The target was a DUF458 domain-containing protein from a Planctomycetota bacterium, and the starting design was a 70-residue minibinder.

Target sequence: MWQTLTGDDVPDIAAAVRALCAGGGKAIHIGTDSKQRALSADYVTVIAVLDPGFGGRILYRRERAPRSRSLAEKLFREVALSLEAAGLLQQQGLEAVTVHVDANGDSKHESSRFVGALSGMVVGHGFHVRIKPEAWCATHVADSIAKDEMHRAA

Starting design: GDEDEIEVEIDEVLSETDKNGTIIAVVVFRLSDGEEYNAVLLELPKEAVNEYHVDKDLIAKAVQEWLKNR

In silico complex, binder last:
Amino acid sequence: MWQTLTGDDVPDIAAAVRALCAGGGKAIHIGTDSKQRALSADYVTVIAVLDPGFGGRILYRRERAPRSRSLAEKLFREVALSLEAAGLLQQQGLEAVTVHVDANGDSKHESSRFVGALSGMVVGHGFHVRIKPEAWCATHVADSIAKDEMHRAA
Amino acid sequence: GDEDEIEVEIDEVLSETDKNGTIIAVVVFRLSDGEEYNAVLLELPKEAVNEYHVDKDLIAKAVQEWLKNR
């Protein structure tokens, strides 16, 4: 079930995003990150709808799965979840979606080995792509929700 | 003191208001001494966001307070 940051259910994600895009000029960003635990993993997929200069709104979905067996399995699942969300929006006529990938092209990171394949999946499905370090929707927004660190403000 | 505060640049504010008027937000920011994005999930003052205004200075102060207490 999709939710708002305040925990309200969003039963029709495409209708919600369309409403947020009303008036034009909005940008849609989608990213997924996960928190891996001993036996399970929590995947968080985020849809951020930005009004440039005026902030934005966020809708997210958690999904529990078995712990990933490898970095590759984790990253491909994250991208698959983002593409599922992006595809739902595209089927409803919402275009110009940017998908963020939680992988770094810098060869010092193990994830660099998968960047080409992951980016190719995104572009091949018809979406814009961002990778680290610019992939804030996956690397940072989805991560902050996955960590459940709300209410740590001074 | 005040001389050691790291300057915070607010890049995006992704928010929702709860039934009590409390603003819950994911704030995307960068530190002045770095280029890397960061994000934090915060409760913000009710003055920080409305349909016509995002008060980046007020939000930056909230992020700075979080950084001091993390």
């Amino acid at each position: 079930m999709w939710q708002t940051l305040t925990g309200d259910d969003v039963p029709d994600i495409a209708a919600a995003v369309r409403a947020l895009c009303a008036g034009g000029g909005k940008a849609i960003h989608i990213g997924t990150d996960s928190k891996q635990r001993a036996l399970s993993a929590d995947y968080v997929t985020v849809i951020a709808v930005l009004d440039p200069g005026f902030g934005g709104r966020i809708l997210y979905r958690r999904e529990r799965a078995p712990r990933s067996r490898s970095l590759a399995e984790k990253l491909f699942r994250e991208v698959a979840l983002s593409l599922e969300a992006a595809g739902l929006l595209q089927q409803q006529g919402l275009e110009a979606v940017t998908v963020h990938v939680d992988a770094n092209g810098d060869s010092k990171h193990e994830s660099s080995r998968f960047v080409g394949a992951l980016s190719g999946m995104v572009v091949g499905h018809g979406f814009h792509v961002r990778i680290k370090p610019e992939a804030w929707c996956a690397t940072h927004v989805a991560d902050s929700i996955a960590k459940d660190e709300m209410h740590r403000a001074a | 003191g005040d001389e050691d505060e790291i300057e915070v640049e607010i890049d995006e504010v992704l928010s929702e208001t709860d039934k009590n008027g409390t603003i819950i937000a994911v704030v995307v920011f960068r530190l002045s001494d770095g280029e890397e994005y960061n994000a934090v999930l915060l409760e913000l003052p009710k003055e920080a966001v409305n349909e016509y205004h995002v008060d980046k200075d007020l939000i930056a102060k909230a992020v700075q307070e979080w950084l001091k207490n993390r």

The binder's first strand lay alongside a target strand, with V13 and S15 making backbone hydrogen bonds to the target's G56 and E16 forming a salt bridge with the target's R57. Binder residues L14 and V26 packed against a hydrophobic patch around the target's I58 and V141, while Y37 and A39 met the helix carrying the target's H140. Every structure and outcome here reflects a prediction model's judgment, and none was measured in a laboratory. Each mutant was built from and compared with the best design so far, called the incumbent.

The first mutant combined E12I, L14I and Y37W, and it greatly underperformed in silico. These binder positions had contacted the target's L50, hydrophobic patch and H140, respectively. The mutant could not be placed reliably, and the loss cannot be assigned to any single substitution.

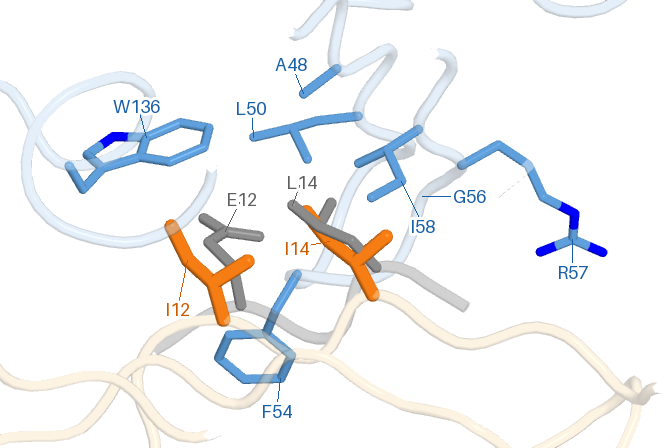
L14I and E12I near the target's L50, I58 and W136, with old side chains gray, new ones orange and target residues blue. Here and below, any dashes link polar atoms that lie close in one sampled model; the text follows the consensus of the predictions, so the two can differ.

With L41Y, predicted binding was essentially unchanged. The binder's loop leucine had packed on the target's L5 and M150. Tyrosine kept both, reached the target's E149 and made a backbone hydrogen bond to its H151, but these additions brought no net benefit.

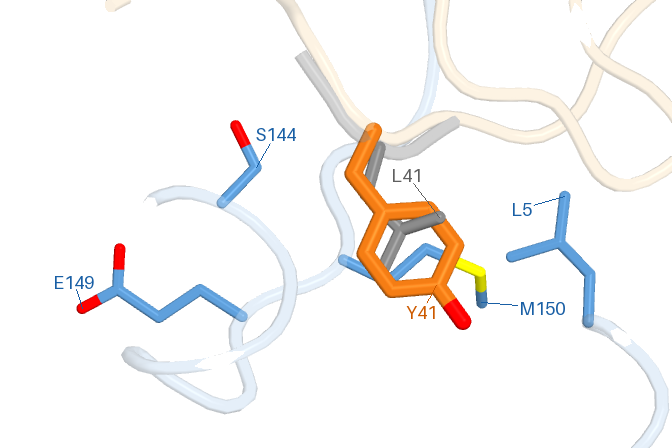
L41Y near the target's L5, E149 and M150.

V54Y, in another binder loop, performed on a par with the incumbent in silico. Valine had rested on the target's F54, and the larger ring also covered the target's G55. Although the binder's L14 additionally reached the target's L50, the starting design remained the incumbent.

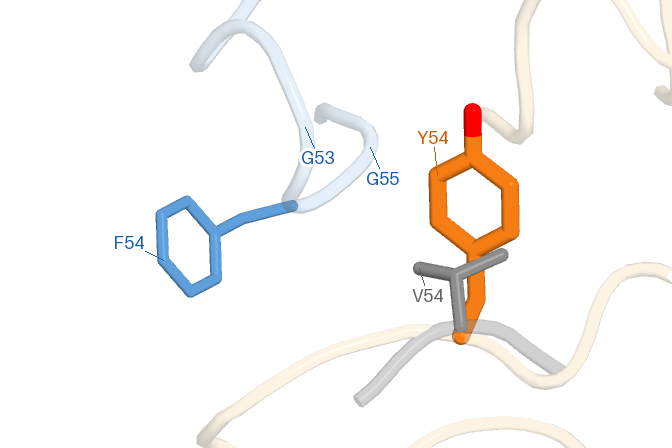
V54Y beside the target's F54 and G55.

Together, L14Q, I24M and A25V were predicted to destabilize the complex severely, and no dependable pose emerged. The binder's L14 had sat in the hydrophobic patch, with I24 and, marginally, A25 against the target's L5. A polar amide in that patch is a plausible liability, but the neighboring substitutions could also have been responsible.

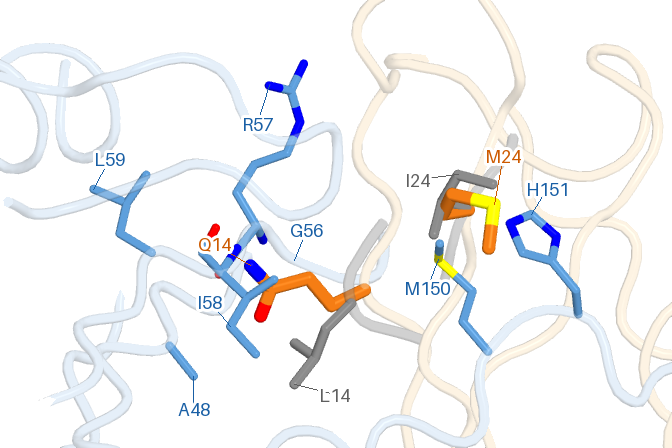
L14Q and I24M overlaid on the incumbent's pose, with the target's A48, I58 and M150.

V40P outperformed the starting design in silico and became the incumbent. This binder loop position had made no consistent target contact, and proline only grazed the target's S144. Elsewhere, the binder's E12 gained the target's W136, and Y37 gained the target's P133. Proline restricts the backbone, so it may have helped by holding the loop in a suitable shape.

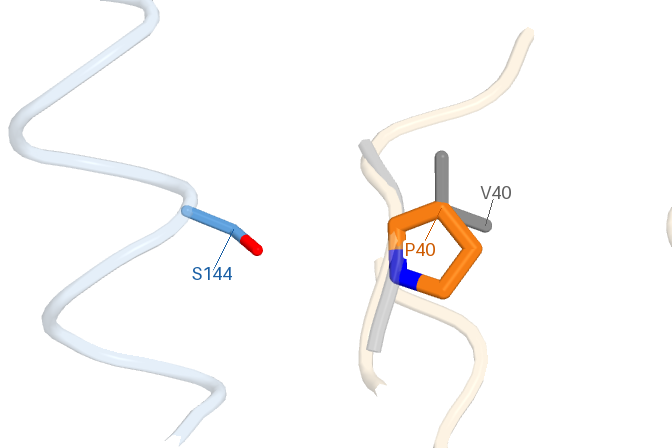
V40P near the target's S144.

On this new background, L41Y left predicted binding about the same. Leucine now touched the target's D148, whereas tyrosine also spanned its L5, I145 and H151. The binder's V28 and E36 gained the target's H140, but binder contacts with the target's L50, W136 and P133 were lost. Gains and losses apparently canceled, and leucine stayed.

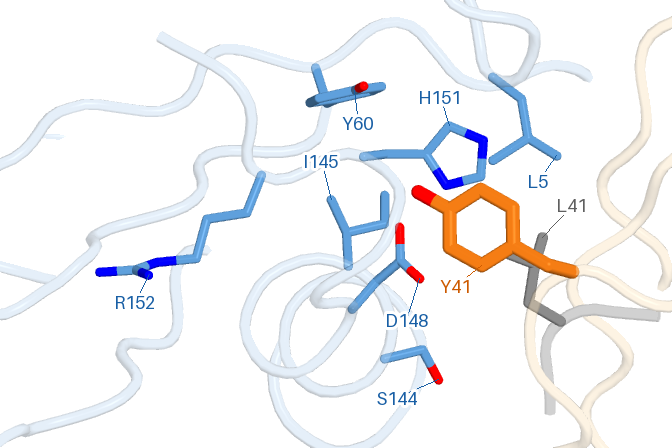
L41Y among the target's L5, I145, D148 and H151.

Predicted binding was sharply reduced by the combination of V26W, N38H and A39T. The binder's V26 had packed on the target's L5, I58 and V141, while A39 and, more lightly, N38 had met the target's H140. No credible pose was found. All the replacements were larger, so crowding is a reasonable guess, though none was tested alone.

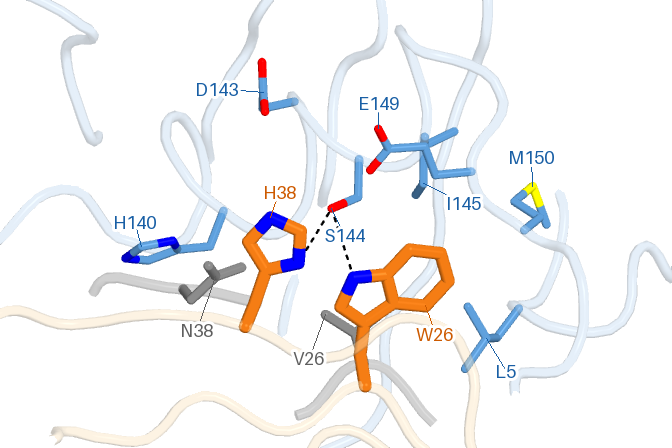
V26W and N38H with the target's L5, H140 and S144.

V54M made no appreciable difference in silico. Like tyrosine before it, methionine kept the target's F54 and added its G55. Neither an aromatic nor a flexible side chain improved on valine, suggesting that extra coverage here was worth little.

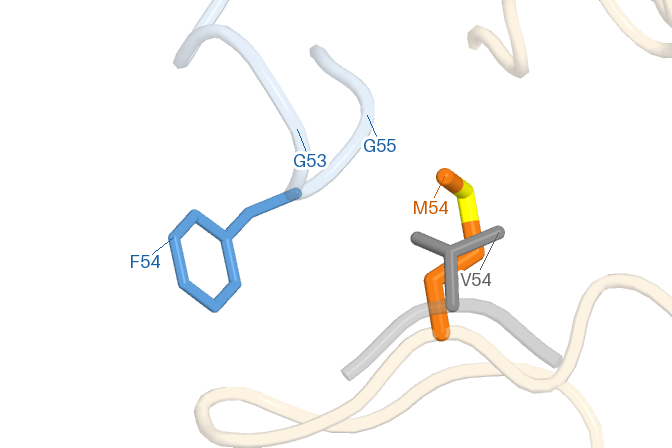
V54M beside the target's F54 and G55.

The single substitution L14K was predicted to destabilize the complex greatly. Leucine had packed on the target's A48, G56 and I58, and with lysine the binder had no reliable placement. Burying a charge against nonpolar surface is costly, which probably explains the result.

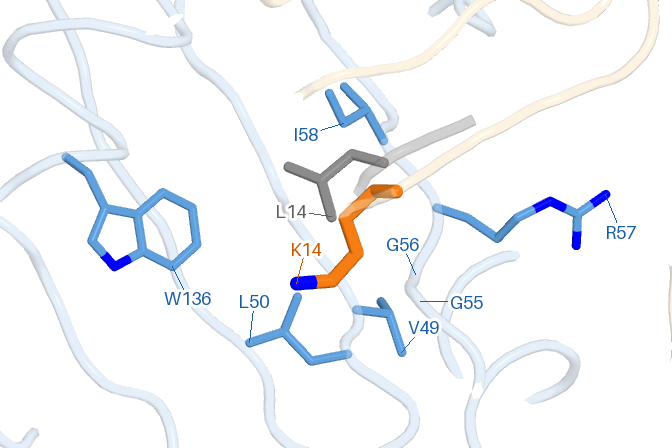
L14K overlaid on the incumbent's pose, with the target's L50, G56 and I58.

A25L, in the binder's second strand, underperformed by a wide margin in silico. Alanine had only brushed the target's L5, yet the mutant yielded no trustworthy pose. So faint a contact does not explain the loss, and leucine may instead have disturbed the binder's own packing.

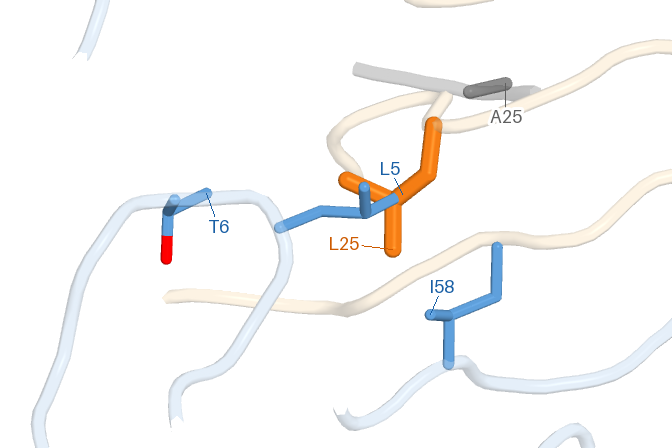
A25L overlaid on the incumbent's pose, with the target's L5, T6 and I58.

For I24T, predicted binding held steady. Threonine skimmed the target's L5 and T6, much as isoleucine did in the incumbent, and the binder's Y37 lost the target's P133. The mutant was not kept.

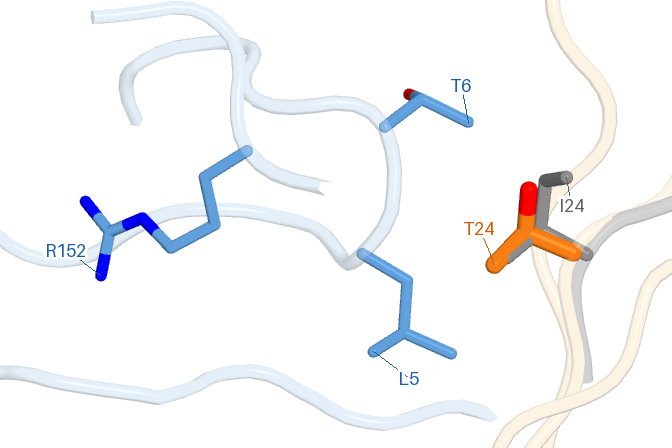
I24T near the target's L5 and T6.

I24V improved predicted binding and joined V40P in the incumbent. Where isoleucine had made glancing contact with the target's L5 and T6, valine packed against them. The shorter side chain may have let the surfaces settle together. Threonine is similar in size but had not helped, suggesting that nonpolar character mattered too.

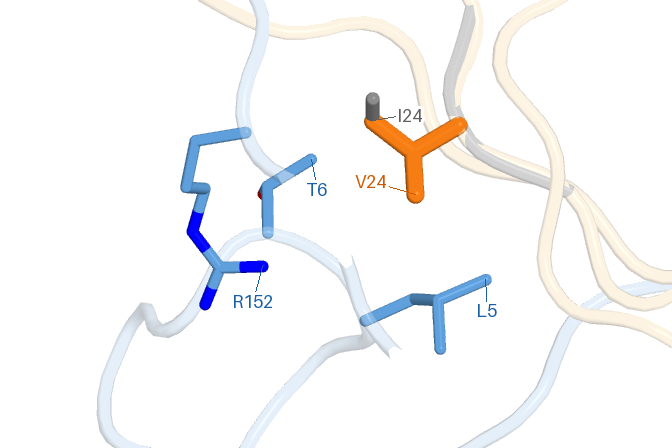
I24V near the target's L5 and T6.

A mutant carrying S15D, E16D and N38S greatly underperformed in silico. The salt bridge to the target's R57 passed from binder position 16 to 15, the shortened D16 hydrogen-bonded to the target's T6, and S38 packed on the target's H140. The pose shifted, however, and the binder's L14 lost the target's A48 and V141, while E12 lost the target's L50. The new polar contacts apparently could not repay that hydrophobic packing.

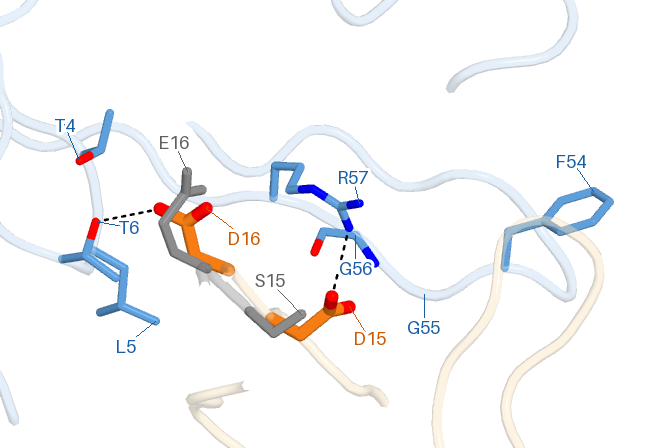
E16D and S15D with the target's T6, G56 and R57.

Added to the incumbent with V24, L41Y reduced predicted binding. Leucine had touched only the target's L5, and tyrosine again extended to its I145, D148 and H151, with the binder's V28 and E36 gaining the target's H140. Meanwhile, the binder's E12 lost the target's L50, V28 lost the target's W136, and Y37 lost its backbone hydrogen bond to the target's H140. This time the trade seemed unfavorable.

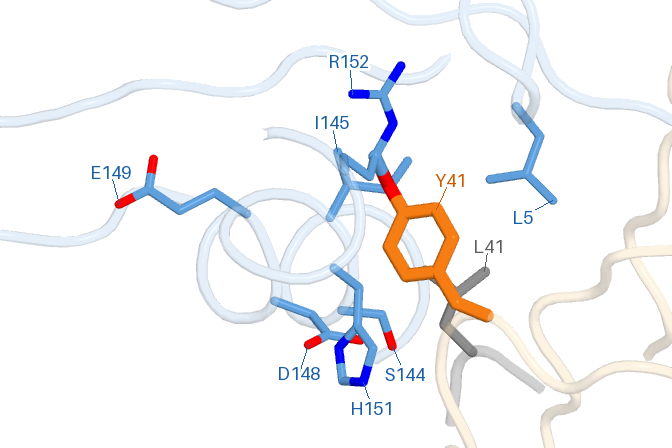
L41Y among the target's L5, I145, D148 and H151.

Predicted binding fell steeply with A25M. The alanine's light touch on the target's L5 gave way to a complex that could not be modelled with confidence. Since flexible methionine fared like branched leucine, this binder position probably lacked room for a large side chain.

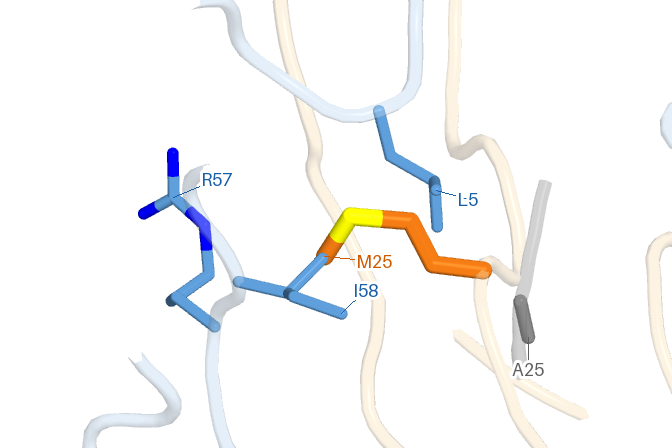
A25M overlaid on the incumbent's pose, with the target's L5, R57 and I58.

The combination of E12Y, V26I and L41Y was predicted to stabilize the complex, and it replaced the incumbent. The binder's Y12 kept the glutamate's packing on the target's L50 and W136 and added a hydrogen bond to W136. Isoleucine retained the target's L5 and V141 and reached its S144 and I145. The binder's Y41 brought largely the same gains and losses as before, but position 12 now held on to the target's L50, although L14 lost the target's A48. Because L41Y alone had underperformed, E12Y, V26I or both probably supplied the benefit, possibly in concert with it.

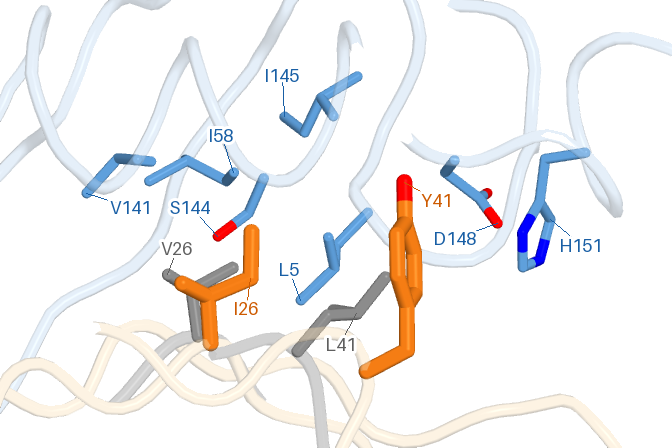
V26I and L41Y with the target's L5, V141, I145 and H151.

That mutant was the best design overall. Carrying E12Y, I24V, V26I, V40P and L41Y, it far outperformed the starting design in silico and had a confidently predicted interface.

Final design: GDEDEIEVEIDYVLSETDKNGTIVAIVVFRLSDGEEYNAPYLELPKEAVNEYHVDKDLIAKAVQEWLKNR

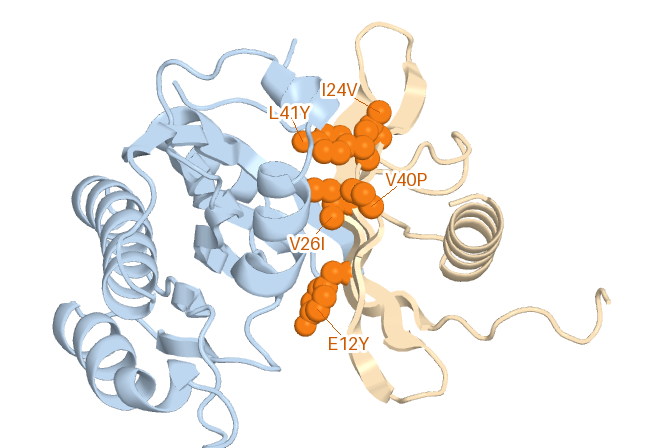
The final complex, with the target pale blue, the binder pale orange and side chains that differ from the start as orange spheres.

Against this target, the predictions favor a binder strand paired through positions 13 and 15 with the target's G56, flanked by E16 reaching the target's R57. They favor hydrophobic side chains of moderate size over the target's L5, T6, I58 and V141, namely leucine at binder position 14, valine at 24 and isoleucine at 26. Proline suited the binder loop at 40, and the polar E36 and N38 hydrogen-bonded to the target's H140 in the final model. Tyrosines at binder positions 12 and 41 covered the target's W136 and H151, respectively, but were favored only in combination with I26. The predictions argue against lysine at 14, bulk at 25, and new polar contacts that come at the expense of hydrophobic packing, and they gave no reward for enlarging position 54.